# Side-chain replacements in an antibody against a DUF1871 protein

The binder, an antibody Fv, covers a patch of helix and loop on a DUF1871 domain-containing protein from Bacillales, where phenylalanines lie among acidic glutamates. All structures and binding effects described here come from computational prediction, not from experiment.

Target sequence: MNTAEMNTQLVLLLKKWDPFKVGPNHYDTEIADVIQATHSTEDSKHLAGAIQHIYEFSFEEFIPFIHCEVIAEKLLHIKNQASCSL

Starting design: VH: EVQLQQSGAELARPGASVKLSCKASGYSLTDGSMQWVKQRPGQGLEWIGAIRPKKGLTRYIQNFKGKATLTADKSSSTAYMQLSSLASEDSAVYYCARLVKIGNGFAIAYWGQGTSVTVSS VL: DIVMTQSPASLSMAIGEKVTIRCITSTDINGRLNWYQQKPGEPPKLLISEASILQPGVPSRFSSSGYGTDFVFTIENMLSEDVADYYCLQNVTTPRTFGGGTKLEIK

Predicted structure:
């Protein structure tokens, strides 16, 4: 899986996540920032913290860390599948 | 310094609409959300909703869906609330207020002076 | 919606007495609670954020504590200038919700 295909799968996953119940089209900026963070770390807890920070400050509402951790693990799973060729 | 200047008192007949304004200074409207709060005479505070101009996003408590409409004009640094189909229960003071980050959380810290709306029967 | 149950609804206290106001939440709000004072004809004023952080310029006789769903606001040594209405507010999520308020009067 090349980088473009990986980023498409990351976007598809994040577009399904609507933690504030505002509809899927309100997160484009946050999704871009989370993809950048996903490329920068291998640690699910660090990525979960980044997701939490990005979304909470954009929307001025709180997300439980465990919900961000679930998303972080799914993102890193996709990233690890992309790097697993040979 | 952050200041919120609200429009003057409104007298309206039942069934009419009014549009209240809240002019912000000392910060950009795009730096966060503007809250709107209702207080009937001798009653408590009731959160109506919020607008986040940067995202074009509005939130309302269920009781005010269809009653209140929140808008903002970035060029004039002014937020608006329109109240439609006015009835006697809409007679109240209406506040605009700014939510800010304090520590690791948020608080509504800056309030306008309030606008009185009176619906005559 | 998170329900905020504030008690008592009214309270008469003598100068120098301790004032205690409670706010009970319908779910754990992780300390995301603010306290406001409102005097007649004025907008509310933020006194305490995040359940315990005293705002600049607020006298130290005001305090708050709590955890989970149970929060307490205290005025040590009530003064005449403390006559006001008091409200709790949760800042976890929208809709943001206020407690019903407490009217504080001098006995």
């Amino acid at each position: 899986m090349n980088t473009a295909e990986m980023n498409t799968q990351l976007v598809l996953l994040l577009k399904k996540w609507d933690p504030f119940k505002v509809g899927p089209n309100h997160y484009d900026t946050e999704i871009a920032d989370v993809i950048q963070a996903t490329h920068s770390t291998e640690d699910s807890k660090h990525l979960a913290g980044a997701i939490q920070h990005i979304y909470e400050f954009s929307f001025e509402e709180f997300i439980p860390f465990i919900h961000c951790e679930v998303i972080a693990e799914k993102l890193l799973h996709i990233k690890n599948q992309a790097s697993c060729s040979l | 310094e952050v200041q919120l200047q609200q429009s003057g008192a409104e007298l309206a007949r039942p069934g009419a609409s009014v549009k209240l304004s809240c002019k912000a200074s000392g910060y950009s409207l795009t730096d966060g959300s503007m809250q709107w709060v209702k207080q009937r005479p001798g009653q408590g505070l009731e959160w109506i909703g919020a607008i986040r101009p940067k995202k074009g996003l509005t939130r309302y408590i269920q009781n005010f869906k269809g009653k209140a409409t929140l808008t903002a004009d970035k060029s004039s640094s002014t937020a608006y609330m329109q109240l439609s189909s006015l009835a006697s229960e809409d007679s109240a003071v209406y506040y605009c207020a700014r939510l800010v980050k304090i520590g690791n959380g948020f608080a509504i810290a800056y309030w306008g002076q309030g606008t009185s709306v009176t619906v005559s029967s | 919606d998170i329900v905020m149950t504030q008690s008592p609804a009214s309270l008469s206290m003598a100068i120098g007495e301790k004032v205690t106001i409670r706010c009970i939440t319908s779910t754990d709000i992780n300390g995301r609670l603010n306290w406001y004072q409102q005097k007649p004809g004025e907008p509310p004023k933020l006194l305490i954020s995040e359940a315990s952080i005293l705002q600049p310029g607020v006298p130290s006789r005001f305090s708050s504590s709590g955890y989970g769903t149970d929060f307490v606001f205290t005025i040590e040594n009530m003064l005449s200038e403390d006559v006001a209405d008091y409200y709790c507010l949760q800042n976890v999520t929208t809709p943001r919700t206020f407690g019903g308020g407490t009217k504080l009067e001098i006995k």

Residues are numbered sequentially along each chain, without a standard antibody scheme. In the starting design, heavy CDR-H2 lies against target V22, H26, E30, S58 and F59, while CDR-H3 and the light chain meet the stretch from target E60 to F62. Each variant is compared with the template, the best design up to that point.

## 1. Heavy N104→R

Heavy N104→R leaves predicted affinity essentially unchanged, and the template is kept. Both side chains at this CDR-H3 position only graze target F62, and the added positive charge finds no acidic partner.

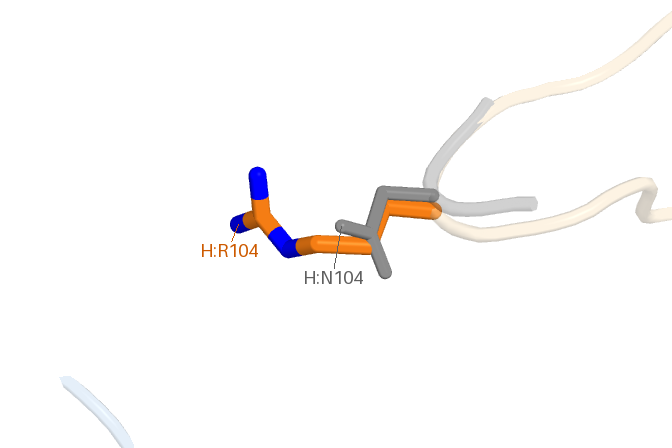
Heavy N104→R, with no target residue near enough to draw; close-ups show old side chains in gray, new ones in orange and target residues in blue. Here and below, any dashes link polar atoms that lie close in one sampled model; the text follows the consensus of the predictions, so the two can differ.

## 2. Heavy F106→R + light R96→Y

With heavy F106→R + light R96→Y, predicted affinity falls sharply, and the pair is discarded. In the template, F106 in CDR-H3 rests against target E60 and F62, and R96 in CDR-L3 hydrogen-bonds to the E60 backbone. The variant cannot be placed reliably on the target, so its contacts are unknown, and neither replacement can be blamed alone.

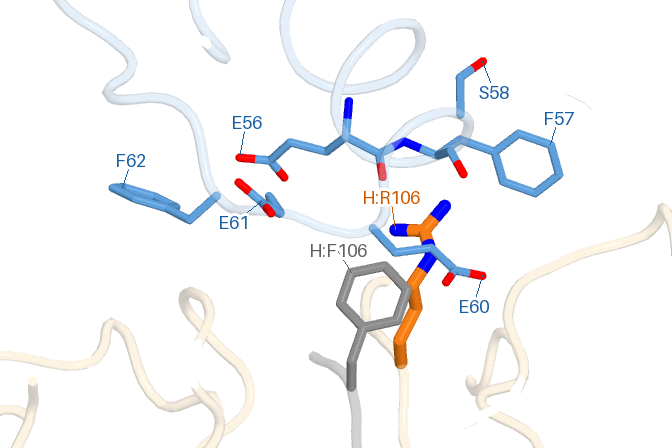
Heavy F106→R beside target E56, F57, S58, E60, E61 and F62.

## 3. Heavy R52→H

Heavy R52→H is about level with the template by the score and is not adopted. The CDR-H2 arginine donates a hydrogen bond to the backbone of target S58, whereas histidine merely brushes target E60. That bond therefore appears dispensable.

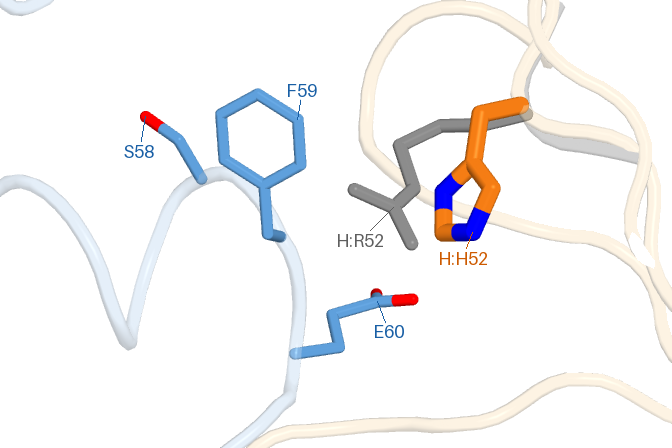
Heavy R52→H near target S58, F59 and E60.

## 4. Light N30→Y + light N91→S

Light N30→Y + light N91→S is predicted to strengthen binding and becomes the template. N30 in CDR-L1 has no lasting target contact, but tyrosine reaches target F62. In CDR-L3, serine gives up the marginal contact of N91 with the same ring. Light V92 now also lies against F62, while heavy F106 no longer does. Aromatic packing by Y30 is a plausible source of the gain, although the two replacements are not tested separately.

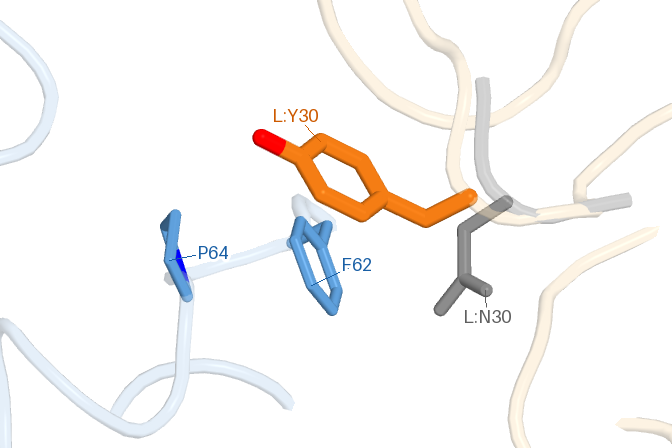
Light N30→Y with target F62 and P64.

## 5. Heavy L99→I

Predicted affinity holds steady with heavy L99→I, so leucine stays. Both isomers sit against target E60 from CDR-H3, suggesting that this contact tolerates a shift in side-chain branching.

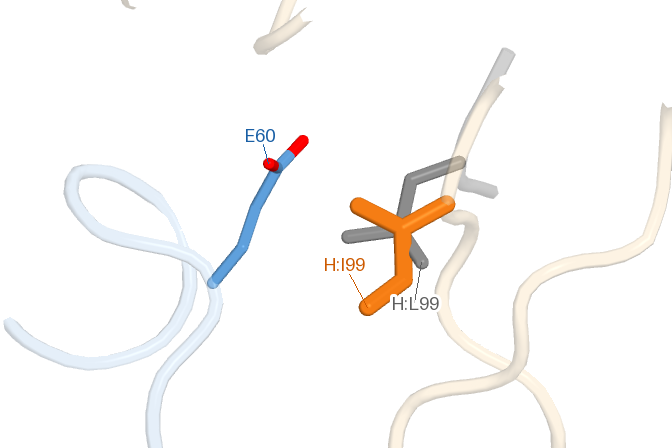
Heavy L99→I next to target E60.

## 6. Heavy F106→M

The heavy F106→M variant is predicted to bind worse and is dropped. Methionine touches target E60 just as phenylalanine does, so the contacts alone do not explain the loss. A rigid, flat ring may fill this space or support CDR-H3 better than a flexible chain.

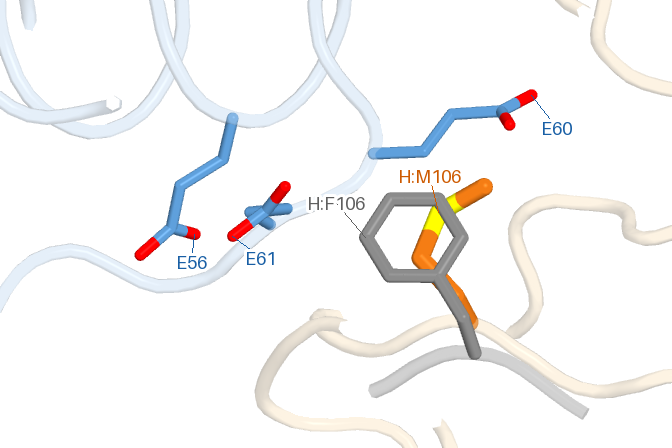
Heavy F106→M among target E56, E60 and E61.

## 7. Heavy R52→F

Predicted affinity rises with heavy R52→F, which is carried forward. In the current template, arginine hydrogen-bonds to the target S58 backbone and both packs and forms a salt bridge with target E60. Phenylalanine gives up the polar interactions, retains the E60 packing and adds target F59. Covering that aromatic neighbor seems to be worth more than the charge pair. The smaller, more polar histidine ring makes no such contact, consistent with its neutral result.

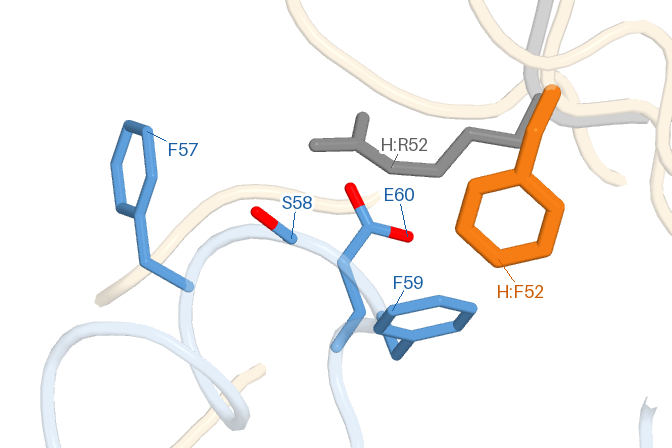
Heavy R52→F against target F57, S58, F59 and E60.

## 8. Heavy K55→G

Heavy K55→G is inferior by the score, and lysine is retained. From CDR-H2, its amine forms a salt bridge with target E30 and a hydrogen bond to the target H26 backbone, while its hydrocarbon stem lies on target F59. Glycine has no side chain and maintains none of these interactions, which probably accounts for the loss.

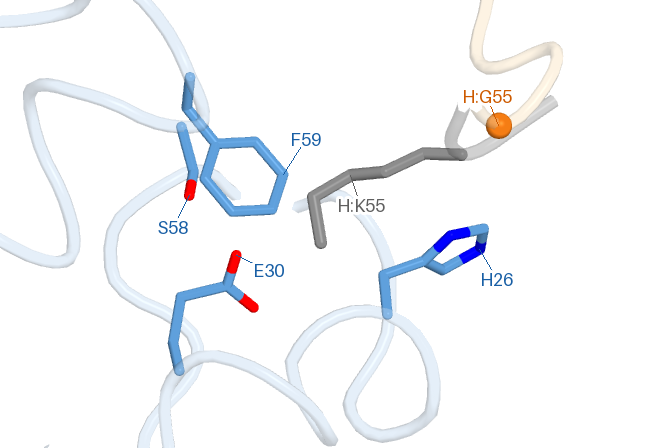
Heavy K55→G with target H26, E30, S58 and F59.

## 9. Heavy K55→Q

Heavy K55→Q is predicted to weaken binding and is set aside. Glutamine preserves the packing on target F59 and hydrogen-bonds to the target S58 backbone, but loses the links to target H26 and E30. Together with the glycine result, this suggests that the reach and positive charge of lysine matter beyond its packing.

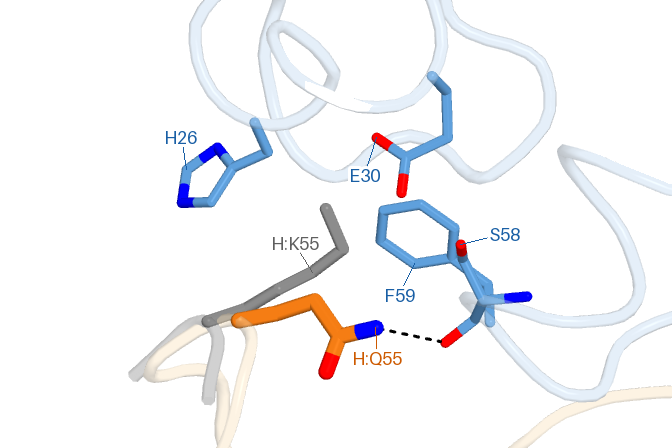
Heavy K55→Q near target H26, E30, S58 and F59.

## 10. Light V92→I + light T94→L

Light V92→I + light T94→L is predicted to bind about as well as the template, which remains in place. Both positions are in CDR-L3. Isoleucine, like valine, lies against target F62 and shares a backbone-to-backbone hydrogen bond with it. Leucine lacks the threonine hydroxyl that bonds to target E61, but still packs there and hydrogen-bonds through its own backbone. The larger aliphatic groups reach no new partner.

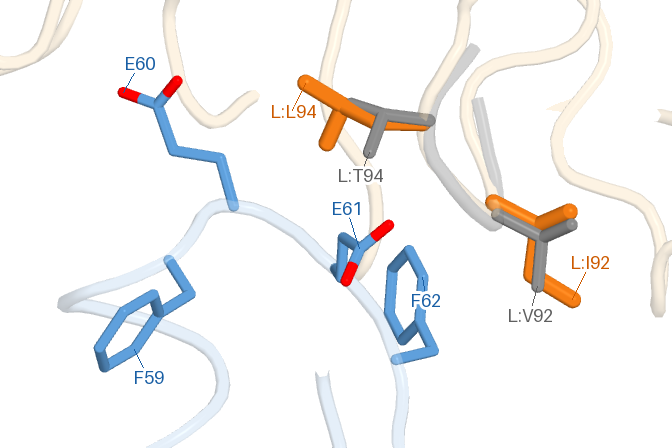
Light V92→I + light T94→L along target F59, E60, E61 and F62.

## 11. Light R32→Q

Light R32→Q is far inferior by the score and is rejected. Both residues contact target F62 from CDR-L1. The variant even gains contacts elsewhere: heavy K101 forms a salt bridge with target E56, heavy F106 meets target E61, and light Y30 meets target P64. These changes do not explain the result. Arginine may offer a cation–π interaction with F62, or a favorable charge near an acidic surface, that neutral glutamine cannot supply.

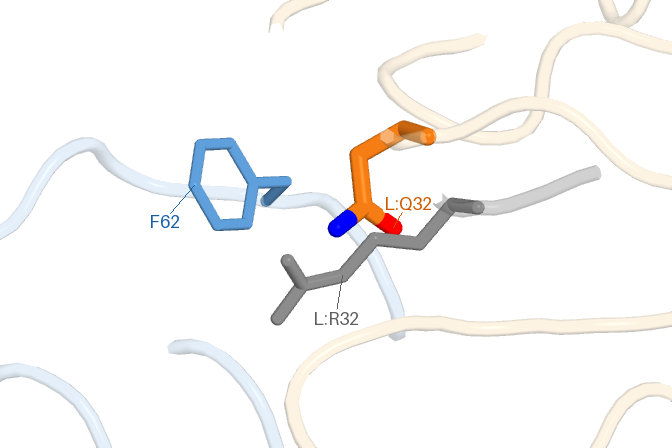
Light R32→Q beside target F62.

## 12. Light T94→Y

The light T94→Y variant is superior by the score and takes over as the template. Threonine hydrogen-bonds to and packs against target E61; tyrosine makes both kinds of contact with target E60 instead. Neighboring light T93 gains packing on E61. The long ring with its terminal hydroxyl may help by engaging E60 while E61 stays covered.

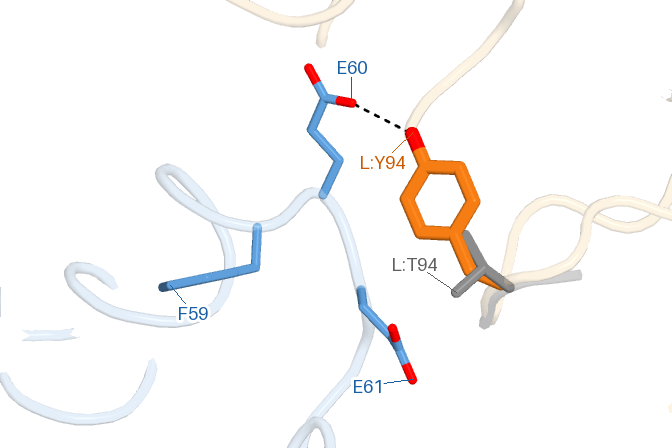
Light T94→Y with target F59, E60 and E61.

## 13. Heavy G56→D + heavy I108→M

Heavy G56→D + heavy I108→M has little effect on predicted affinity and is not carried forward. Aspartate in CDR-H2 only skims target H26, where glycine has no consistent contact, and position 108 in CDR-H3 stays clear of the target with either side chain. Heavy K55 gains packing on target S58, without evident benefit.

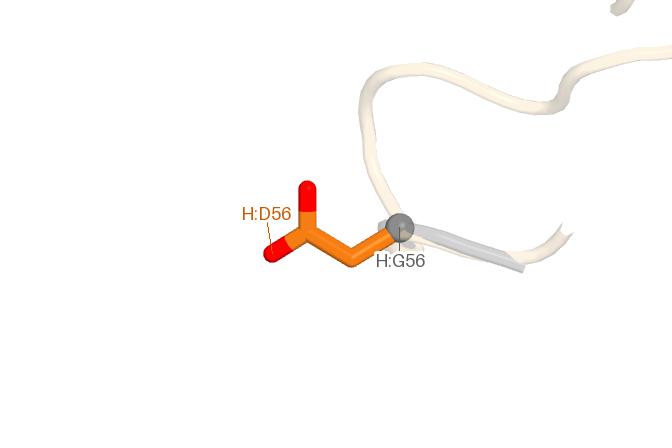
Heavy G56→D, with no target residue close enough to be shown.

## 14. Heavy F52→R

With heavy F52→R, which restores the starting residue, the design is predicted to bind worse, so phenylalanine stays. Arginine recovers its hydrogen bond to the target S58 backbone but lacks the ring's packing on target F59 and E60. Packing is also lost between heavy L57 and target H26, heavy R59 and target V22, and light T93 and target E61. The ring may therefore help seat the surrounding interface as well.

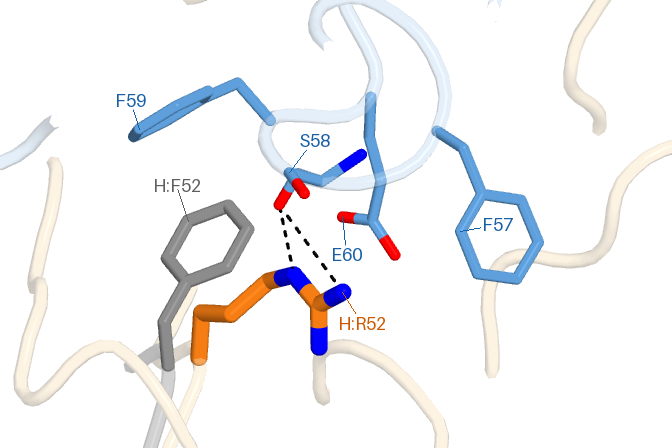
Heavy F52→R near target F57, S58, F59 and E60.

## 15. Light V92→T + light Y94→I

Light V92→T + light Y94→I is roughly equal to the template by the score and does not displace it. Threonine keeps valine's backbone hydrogen bond and packing with target F62. Isoleucine trades the tyrosine contacts with target E60 for packing on target E61, and light T93 loses its hydrogen bond to E61. The contacts do not show why this costs so little. Either tyrosine is not uniquely suitable here, or T92 compensates.

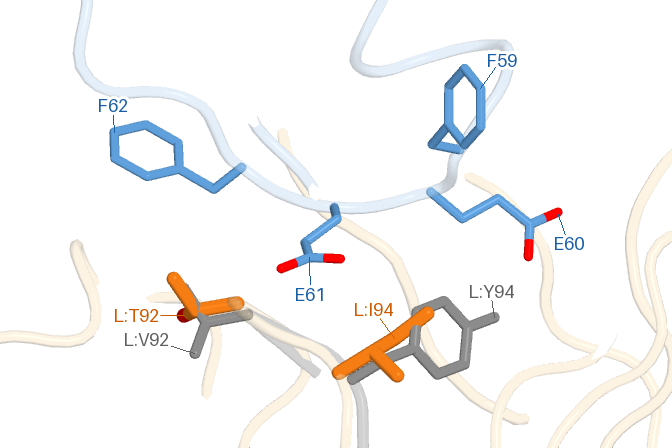
Light Y94→I + light V92→T along target F59, E60, E61 and F62.

## Final design and target preferences

The best design is variant 12, carrying heavy R52→F + light N30→Y + light N91→S + light T94→Y. It is predicted to bind far better than the starting design, and its interface is modelled with confidence.

Final design: VH: EVQLQQSGAELARPGASVKLSCKASGYSLTDGSMQWVKQRPGQGLEWIGAIFPKKGLTRYIQNFKGKATLTADKSSSTAYMQLSSLASEDSAVYYCARLVKIGNGFAIAYWGQGTSVTVSS VL: DIVMTQSPASLSMAIGEKVTIRCITSTDIYGRLNWYQQKPGEPPKLLISEASILQPGVPSRFSSSGYGTDFVFTIENMLSEDVADYYCLQSVTYPRTFGGGTKLEIK

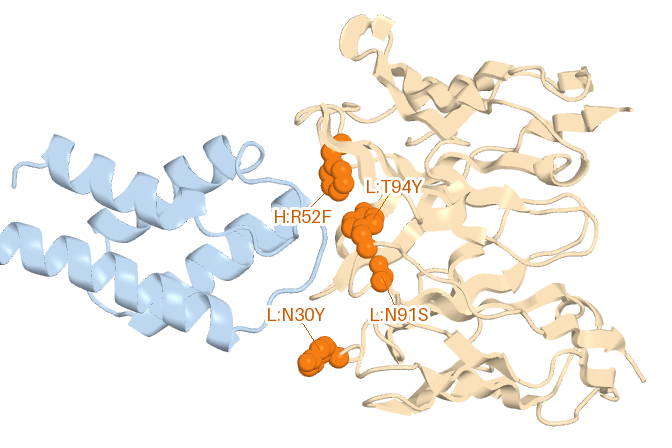
The whole final complex, with the target in pale blue, the binder in pale orange and side chains that differ from the start as orange spheres.

The predictions favor a binder that covers the target's exposed phenylalanines and supplies hydrogen-bond donors or positive charge to its glutamates. Around target F59, they favor phenylalanine at heavy 52 and lysine at heavy 55, which also reaches target E30. At target F62, they favor arginine at light 32 and, as a pair, tyrosine at light 30 with serine at light 91. Light 92 bonds to F62 through its backbone and appears to accept several β-branched residues.

Target E60 is enclosed by phenylalanine at heavy 106, an aliphatic residue at heavy 99 and hydrogen bonds from heavy S33, light R96 and light Y94. That tyrosine is preferred over threonine, though it may not be essential. Heavy R59 and light T93 hold target E61, and heavy L57 covers target V22, H26 and F59, but none of these binder residues is varied.

The predictions disfavor removing the positive charge at light 32 or heavy 55, or the aromatic ring at heavy 106, and nothing is gained by the replacements tried at the peripheral heavy positions 56, 104 and 108.